A two-helix binding face against tryptophan synthase alpha chain

The starting design is a 93-residue minibinder that lays two helices across the tryptophan synthase alpha chain. All structures and binding effects described here are computational estimates, and it would take experiments to confirm them.

Target sequence: MTDSNKAKRAAVRDSGRVSQRGGARGSAPAAAGDSDAQNPYRANEPLFMAHMIAGYPTISDAEKVAEGLGKGGADIIELQIPFSDPMADGPTIAVACEDALKAGATVASSLTLLSKVSRLGKPVAVMSYLNPVFRKGIPNFVKTIRDAGASALIVPDCPFDSEEGRALLDACKENDIFFVPVVSPGVPKERLEQLAKDSRGFVYCTSRQGITGANSKFAQDLFDFVAELKSIFKLPIAVGFGVRSRDDVATLSKHADIVIAGSVFVNAVKTGGASSIEKTVRELLG

Starting binder: MSLREQLESIYAELEEEVYRVQQIMIELALMYYRLGDDMPEDDKKLAEKARIDIKRGYHILRNIEQLLEHPNDELSRKVIKQAKEEVEILKGI

Folding the sequences together gives this model.
């Protein structure tokens, strides 16, 4: 290393990671490979993925939200491009997307924010519904998010076996972006095995959002499904359903490789503004 | 049944109908990507109705979540009625 900045980055200490590629956790796979050793979504300990909506509550405040997520200790940032028809989101995220659009968020402003968020030194997964991706052009969209520093793409309304899904898979492979499968309980094992053949990065496990009560909100059936997904995909499994507290994070971390929280940050912004986000992350992570 | 129990019950019922309509909207969106303006008019009308009605569902679910955290009996009775009406509207999709 001819430069102390370069010599002090994780790639020097942690074989296979390149310290110059957007920080300690890397915003993209090192050496443009998709090997497990260079997968920023795989670790020996559970990771915390913080979800945010580009332009929520406003375009300028969203940058402060991202900074707070990073400073608070998020390992990964999921950046959602707001869309008018959030068909795979719960009510909190759906209403927040509506607010972001009313505040003037666009695909263009979301991609500008992506460039800024990727400089925080955390891996960034872009989430978008298919419509914005298709309208920009699938190869063009994937290249654009890669150039801006994303390492993964999640399109929850796009099945892998559709024409659009295959085009996304091909574009993501060409651009060293993980095209992340989205799966839910009830998917037949044969289908999961089919998806696993083309899957890299991690697996996004969804379930329906439940109302929190006085009792445990995470059923054993969810944990059994996560174990099945680990066996079939041999990839990190990300789970995020109703995460509101440190206890929720701790419970899910026993079973999932990545714990996702989103609606708790939307609510925190609503009551305490963007400046409350760093504290909210610290409270979740202890 | 307490108001909290009524809120939890109607939340679950409304969430089920919202989820069902979300799956219909995904199918219609994929049809539009493939067919564009050649999408059948009845399917275009269904997509527009679903889009309008489901947004009201999102707001009602959000309001129930807030009432479960910050109880208010008068608002709870109002929102339960709105949620029951919304369930019936979504069932028509």
């Amino acid at each position: 290393m001819t430069d102390s900045n370069k010599a002090k980055r994780a790639a020097v200490r942690d074989s296979g990671r390149v310290s110059q590629r957007g920080g300690a956790r890397g915003s993209a796979p090192a050496a443009a490979g998709d090997s497990d050793a260079q997968n920023p979504y795989r670790a020996n300990e559970p990771l915390f993925m913080a979800h945010m909506i580009a332009g929520y509550p406003t375009i300028s405040d969203a940058e402060k939200v991202a900074e707070g997520l990073g400073k608070g200790g998020a390992d990964i940032i999921e950046l959602q491009i707001p869309f008018s028809d959030p068909m795979a989101d719960g009510p909190t995220i759906a209403v927040a997307c509506e607010d972001a659009l009313k505040a003037g968020a666009t695909v263009a402003s979301s991609l500008t924010l992506l460039s800024k968020v990727s400089r925080l030194g955390k891996p960034v997964a872009v989430m978008s519904y298919l419509n914005p991706v298709f309208r920009k052009g699938i190869p063009n969209f994937v290249k654009t998010i890669r150039d801006a520093g994303a390492s993964a793409l999640i399109v929850p309304d796009c099945p892998f076996d559709s024409e659009e899904g295959r085009a996304l898979l091909d574009a993501c492979k060409e651009n060293d972006i993980f095209f992340v499968p989205v799966v839910s309980p009830g998917v037949p094992k044969e289908r999961l095995e089919q998806l696993a053949k083309d899957s890299r990065g991690f697996v996004y496990c969804t379930s329906r959002q439940g109302i929190t009560g006085a009792n445990s909100k995470f059923a054993q059936d969810l944990f059994d499904f996560v174990a099945e997904l680990k066996s079939i995909f041999k990839l990190p499994i990300a789970v995020g359903f109703g995460v509101r507290s440190r206890d929720d994070v701790a419970t899910l971390s026993k079973h999932a490789d990545i714990v996702i929280a989103g609606s708790v940050f939307v609510n925190a912004v609503k009551t305490g503004g963007a400046s409350s986000i760093e504290k909210t992350v610290r409270e979740l992570l202890g | 049944m307490s108001l909290r129990e009524q809120l939890e019950s109607i939340y679950a019922e409304l969430e089920e109908e919202v989820y069902r309509v979300q799956q219909i909207m995904i199918e219609l969106a994929l049809m539009y990507y493939r067919l564009g303006d050649d999408m059948p008019e009845d399917d275009k009308k269904l997509a527009e109705k679903a889009r309008i009605d489901i947004k009201r569902g999102y707001h009602i679910l959000r309001n129930i979540e807030q009432l479960l955290e910050h109880p208010n009996d008068e608002l709870s009775r109002k929102v339960i009625k709105q949620a029951k009406e919304e369930v019936e509207i979504l069932k028509g999709i």

At the centre of the site is the target loop from Ser84 to Gly90. The binder's first helix meets it with Gln22, Met25 and Ile26, all gathered around target Met87. The second helix follows the loop into the adjoining target helix, setting binder Tyr58, His59, Leu61, Arg62 and Glu65 against the stretch from target Pro86 to Glu98. On one flank, binder Glu16 and Tyr19 meet target Arg208. On the other, binder Tyr33 lies against target Leu130 and Asn131, and binder Arg34 pairs with target Glu164.

Every substitution is in the binder. Each mutant is built on and compared with the reference, meaning the best design up to that point.

1. p.Tyr19Asp is predicted to bind much more weakly. Tyr19, in the first helix, rests against target Arg208, and the aspartate mutant has no reliably modelled binding position. An acid might seem a natural partner for arginine, but the broad aromatic surface probably offers something a short carboxylate cannot.

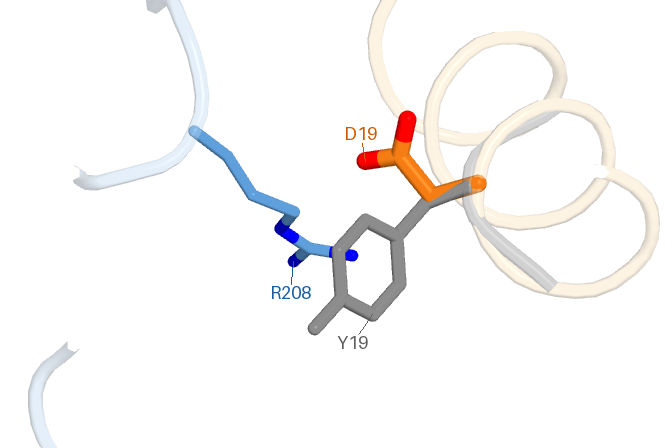
p.Tyr19Asp overlaid on the reference pose, with the old side chain in gray, the new one in orange and target Arg208 in blue. Each close-up shows one of several predicted models, with close polar atoms joined by dashes; only those that persist from model to model count as bonds in the text.

2. For p.Glu65Tyr, the predicted effect is negative. Glu65, in the second helix, hydrogen bonds to target Thr92, whereas tyrosine only grazes target Arg244 and Asn267. Binder Arg62 also loses its packing against target Thr92 and its bond to Asn267. Binder Tyr58 gains contacts, apparently too little to offset the disturbance around Thr92.

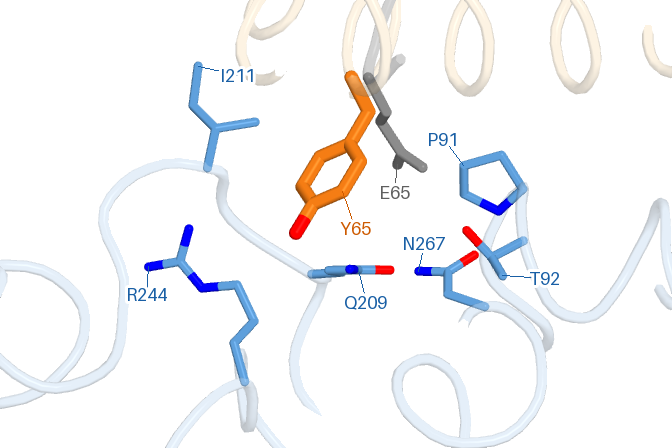
p.Glu65Tyr with target Pro91, Thr92, Arg244 and Asn267.

3. p.Arg34Met is predicted to diminish binding sharply. Methionine keeps much of arginine's length but cannot form its salt bridge with target Glu164. Losing that pairing may matter in this reference, though the mutant's placement is too uncertain to establish the cause.

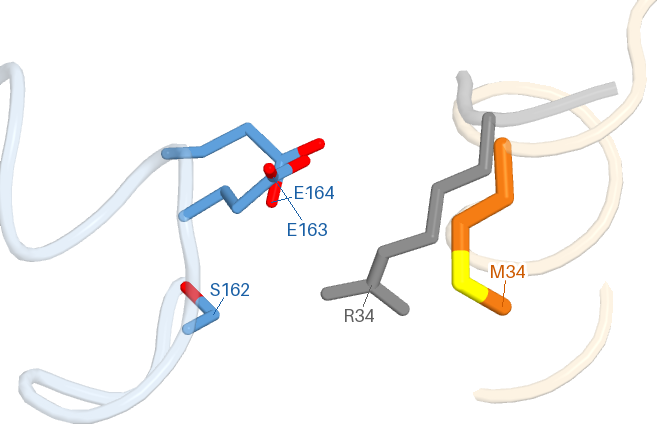
p.Arg34Met superimposed on the reference pose, beside target Ser162, Glu163 and Glu164.

4. With p.Gln22Lys and p.Glu65Met together, predicted binding is greatly reduced. In the reference, Gln22 hydrogen bonds to the backbone of target Met87 and Asp89, and Glu65 bonds to target Thr92. The mutant alters both polar attachments and yields no dependable complex, so the loss cannot be assigned to either substitution.

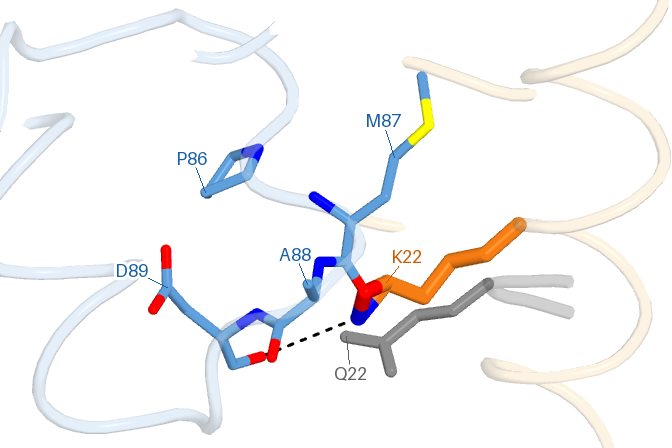
p.Gln22Lys with target Pro86, Met87, Ala88 and Asp89.

5. p.Gln22Met alone has a strongly negative predicted effect. No convincing binding arrangement emerges. Methionine could in principle still lie against target Met87, but it lacks the amide with which glutamine donates and accepts hydrogen bonds. This suggests that bonding to the loop backbone is a large part of what Gln22 contributes.

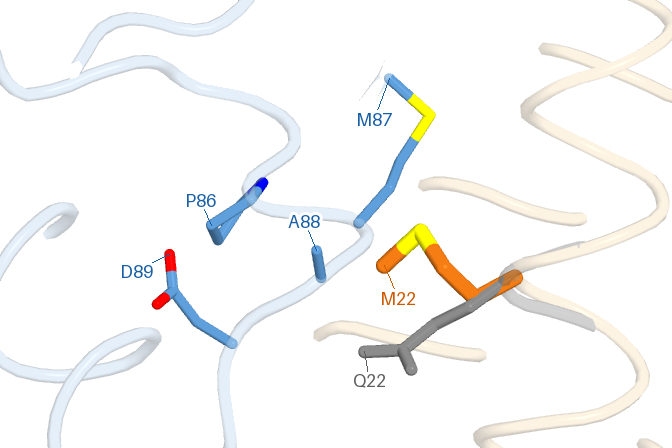
p.Gln22Met placed on the reference pose, next to target Pro86 through Asp89.

6. The p.Glu16Trp mutant is predicted to bind far more weakly. Glu16 forms a salt bridge from the first helix to target Arg208, and tryptophan replaces that charge with a bulky neutral ring. Either the lost charge or the added bulk could be responsible, since the modelled complex is too doubtful to separate them.

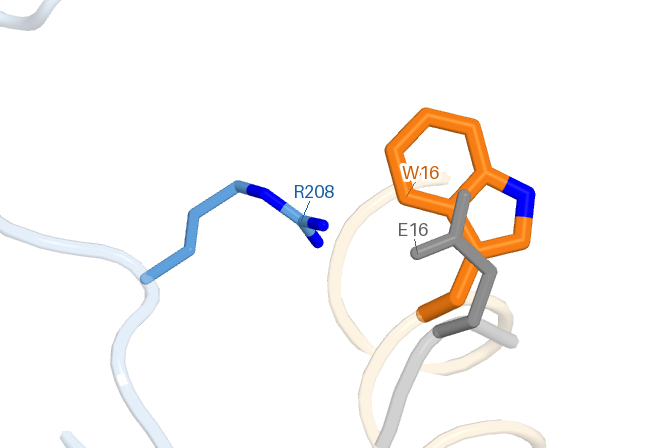
p.Glu16Trp and target Arg208.

7. Combining p.Arg62Tyr with p.Glu65Gln is predicted to boost binding, and this mutant becomes the reference. Arg62 hydrogen bonds to target Thr92 and Asn267 but holds a positive charge near target Lys270. Tyrosine removes that likely repulsion and lies against target Pro91, Thr92 and Val95, while Gln65 preserves the hydrogen bond that Glu65 makes to Thr92. Elsewhere, binder Glu8 reaches target Ile211, binder Tyr58 bonds to the backbone of target Pro86, and binder Gln22 loses its bond to target Met87. A ring plausibly suits this partly hydrophobic patch, but neither substitution is tested alone, so the credit belongs to the pair.

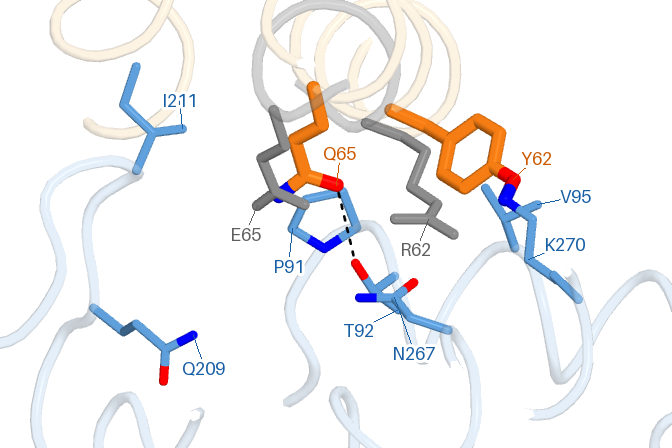
p.Arg62Tyr and p.Glu65Gln with target Pro91, Thr92, Val95, Asn267 and Lys270.

8. p.Ile26Trp greatly reduces predicted binding. Ile26 fits against target Met87 and Asp157. Tryptophan keeps Asp157 but trades Met87 for target Pro159, which binder Leu30 no longer touches. Although binder Gln22 regains its bond to the Met87 backbone, the large ring seems to disrupt packing that the smaller side chains share well.

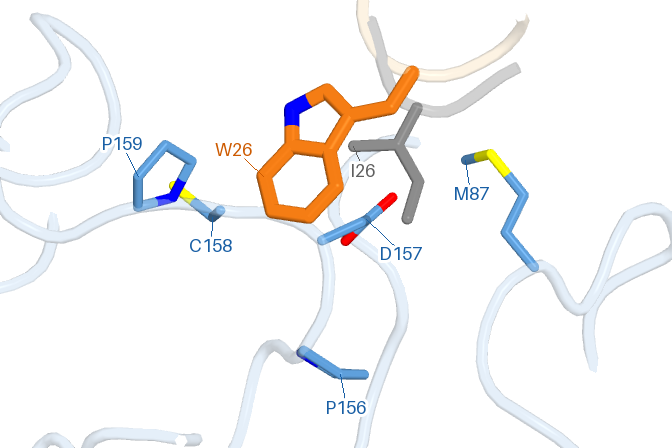
p.Ile26Trp among target Met87, Asp157 and Pro159.

9. The predicted effect of p.Gln65Met is strongly negative. Methionine is close to glutamine in size but cannot reproduce its hydrogen bond to target Thr92, and the binder cannot be placed with confidence. Together with the tyrosine in mutant 2, this points to a need for a polar group of the right reach, as glutamate and glutamine both provide.

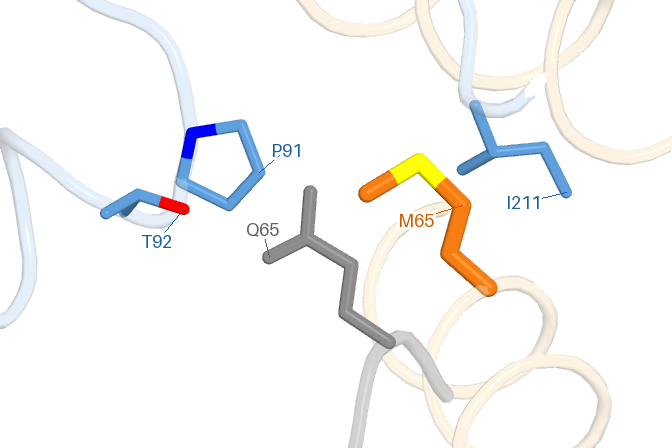
p.Gln65Met overlaid on the reference pose, with target Pro91, Thr92 and Ile211.

10. p.Glu15Tyr is predicted to bind more weakly. Glu15, in the first helix, only brushes target Arg208, Gln209 and Gly210, and tyrosine finds no lasting partner, so the local contacts explain little. Farther off, the backbone bond from binder Gln22 shifts from target Asp89 to Met87, and binder Glu8 and His59 lose their packing against target Ile211 and Val95, respectively. The binder may sit a little differently.

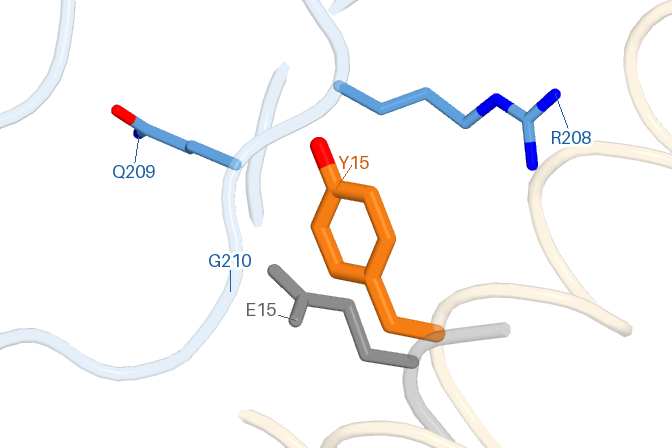
p.Glu15Tyr near target Arg208, Gln209 and Gly210.

11. p.Gln22Arg is predicted to diminish binding severely. Arginine touches target Met87 and Ala88 and bonds to the Met87 backbone, but glutamine's bond to target Asp89 is gone. Binder Ile26 also loses target Met87, and binder His59 loses target Val95. The longer, charged side chain probably fits against this loop only at the expense of other packing.

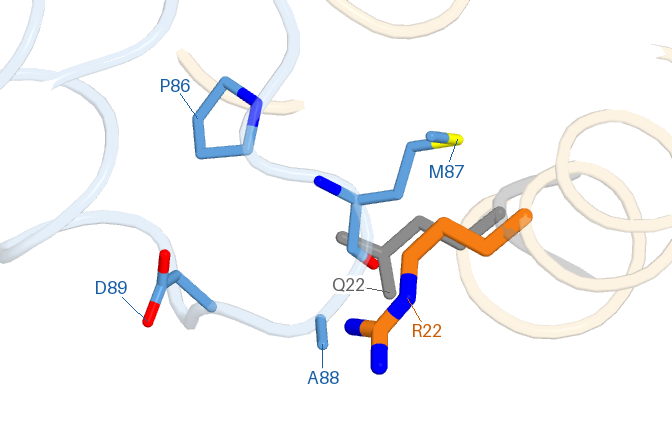
p.Gln22Arg at the target loop from Pro86 to Asp89.

12. With p.Glu15Arg, predicted binding is much reduced. The light contacts of Glu15 hardly account for so large a change, and the mutant gives no trustworthy structure of the complex. One possibility is that an acid complements nearby target Arg208, so that neutral tyrosine costs something and a positive charge costs more.

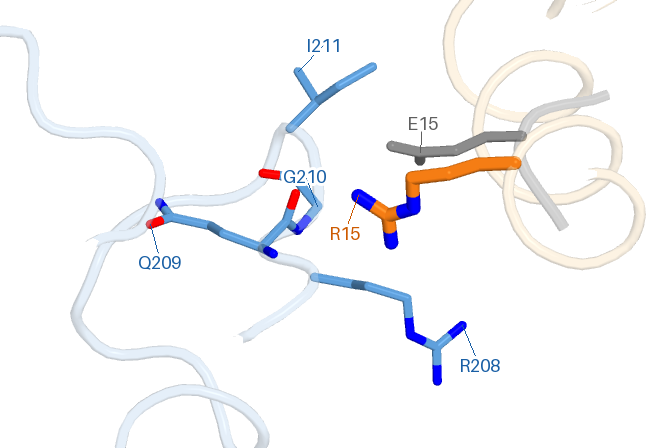
p.Glu15Arg with target Arg208 through Ile211.

13. p.Arg34Glu leaves predicted binding essentially unchanged, and the reference keeps arginine. In this reference Arg34 only skims target Ser162, Glu163 and Glu164, and glutamate makes no persistent contact. Tolerance of a charge reversal argues that the salt bridge is not always needed. The large loss in mutant 3 may therefore reflect its different background or something particular to methionine.

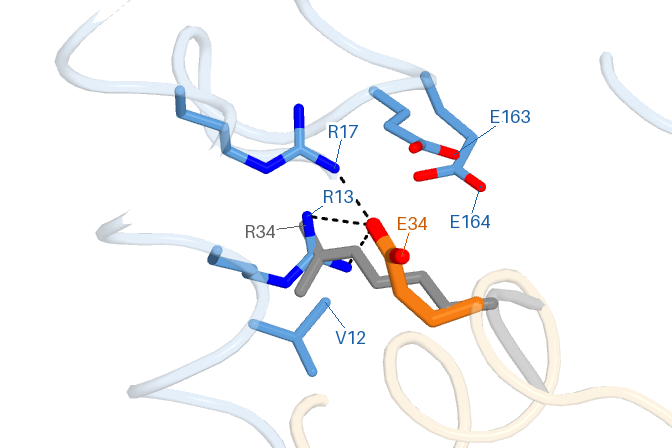
p.Arg34Glu with the reference binder overlaid on the mutant's pose, showing target Val12, Arg13, Arg17, Glu163 and Glu164.

14. p.Tyr33Ile is predicted to bind much more tightly and is carried into the new reference. In the preceding reference, Tyr33 packs only against target Phe134. Isoleucine keeps that contact and adds target Leu130 and Glu164, while binder Ala29, a turn away, comes against target Met87. The compact, branched side chain appears to fit this largely hydrophobic patch better and may let the first helix settle closer.

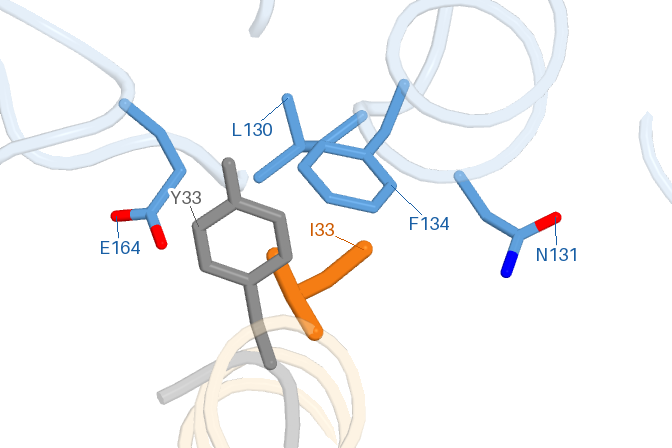
p.Tyr33Ile with target Leu130, Asn131, Phe134 and Glu164.

15. Pairing p.Ile26Tyr with p.Arg34His has a strongly negative predicted effect. Tyr26 retains target Met87 and Asp157, adds Pro159 and bonds to the Asp157 backbone. His34 hydrogen bonds to target Glu164, where Arg34 in the current reference makes a salt bridge. On the second helix, binder Tyr58 loses its bond to target Pro86 and binder Tyr62 loses target Val95. Excess bulk at position 26 would agree with mutant 8, but the histidine may also contribute. Extra local contacts do not guarantee a better interface.

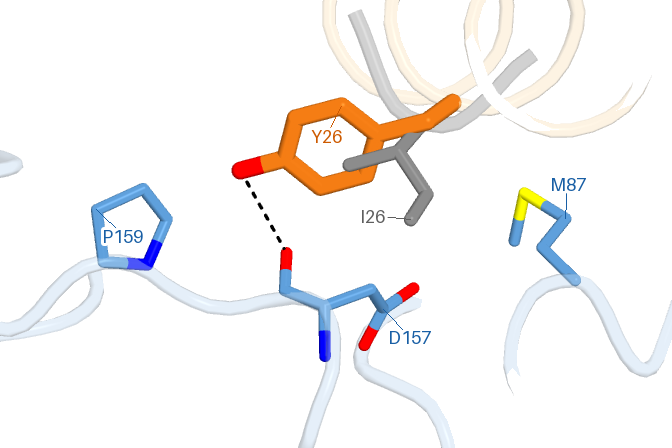
p.Ile26Tyr beside target Met87, Asp157 and Pro159.

16. With p.Tyr58Leu, predicted binding is improved, and the substitution joins the reference. Tyr58 lies against target Pro86 and Ala94 and bonds to the Pro86 backbone. Leucine gives up that bond but extends the packing to target Gly90 and Pro91. Binder Gln22 now bonds to the Pro86 backbone, and binder Lys55 touches Pro86 and bonds to the backbone of target Ser84. The smaller side chain seems to nestle where the target loop enters its helix, allowing other binder residues to take over the polar contacts.

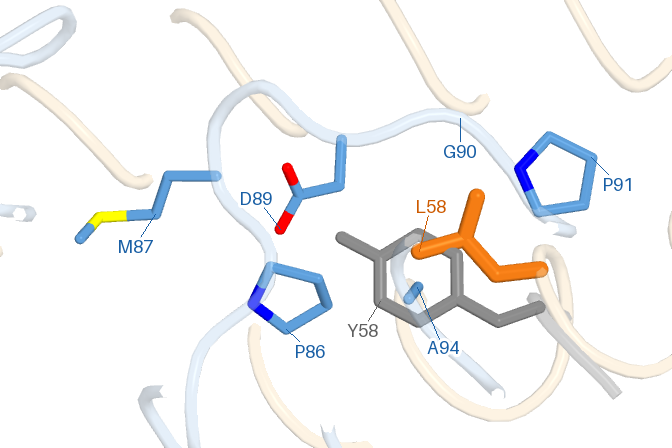
p.Tyr58Leu with target Pro86, Gly90, Pro91 and Ala94.

17. p.Ile33Met with p.Leu61Val is predicted to bind far more weakly. Met33 keeps target Leu130 and Phe134 but lacks the contact with target Asn131 that Ile33 makes in this reference. Val61, though shorter than leucine, still touches target Pro91. Binder Ala29 and Leu30 lose their packing against target Met87 and Glu164, respectively. The first helix may be less snugly seated, but the effects of the two substitutions cannot be separated.

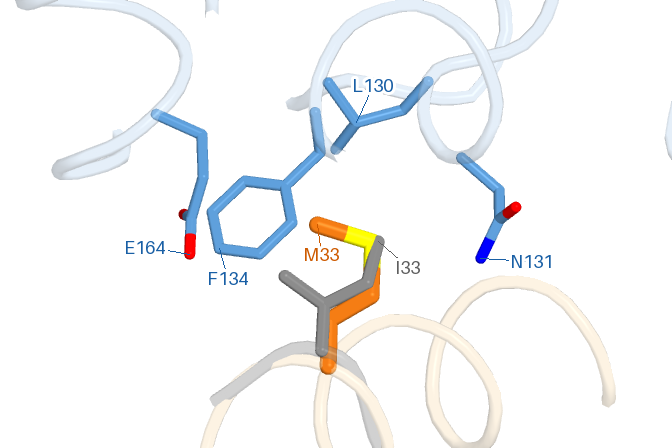
p.Ile33Met among target Leu130, Asn131, Phe134 and Glu164.

The best design of the series is mutant 16, which carries p.Tyr33Ile, p.Tyr58Leu, p.Arg62Tyr and p.Glu65Gln. Its interface is modelled with confidence, and it is predicted to bind much more tightly than the starting design.

Final binder: MSLREQLESIYAELEEEVYRVQQIMIELALMYIRLGDDMPEDDKKLAEKARIDIKRGLHILYNIQQLLEHPNDELSRKVIKQAKEEVEILKGI

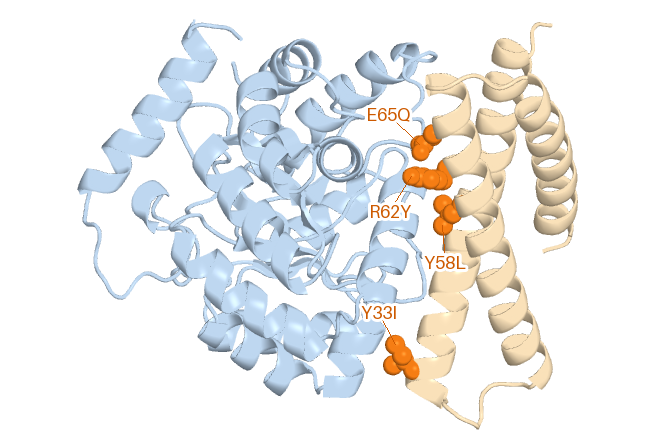
The whole final complex, with the target in pale blue, the binder in pale orange and the side chains that differ from the start as orange spheres.

For this target, the predictions favor close packing around the Ser84 to Gly90 loop and the helix after it, secured by well-placed hydrogen bonds. On the binder's first helix, that means glutamine at 22 for the loop backbone, with Met25, Ile26 and Ala29 surrounding target Met87, and a branched aliphatic residue at 33 for target Leu130 and Phe134. On the second helix, they favor leucine at 58 between target Pro86 and Ala94, with Leu61 retained against target Pro91. Tyrosine at 62 and glutamine at 65 are favored as a pair, covering the target helix while keeping a bond to its Thr92.

The predictions disfavor methionine or a long basic residue at binder position 22, large aromatics at 26, and side chains at 65 that give up the hydrogen bond. They also argue for keeping binder Glu15, Glu16 and Tyr19, which start near target Arg208, even though these are not among the final design's main contacts. Position 34 appears to depend on context, with arginine retained opposite target Glu164. At both 33 and 58, the predictions prefer a smaller aliphatic side chain that fits closely to a larger aromatic ring.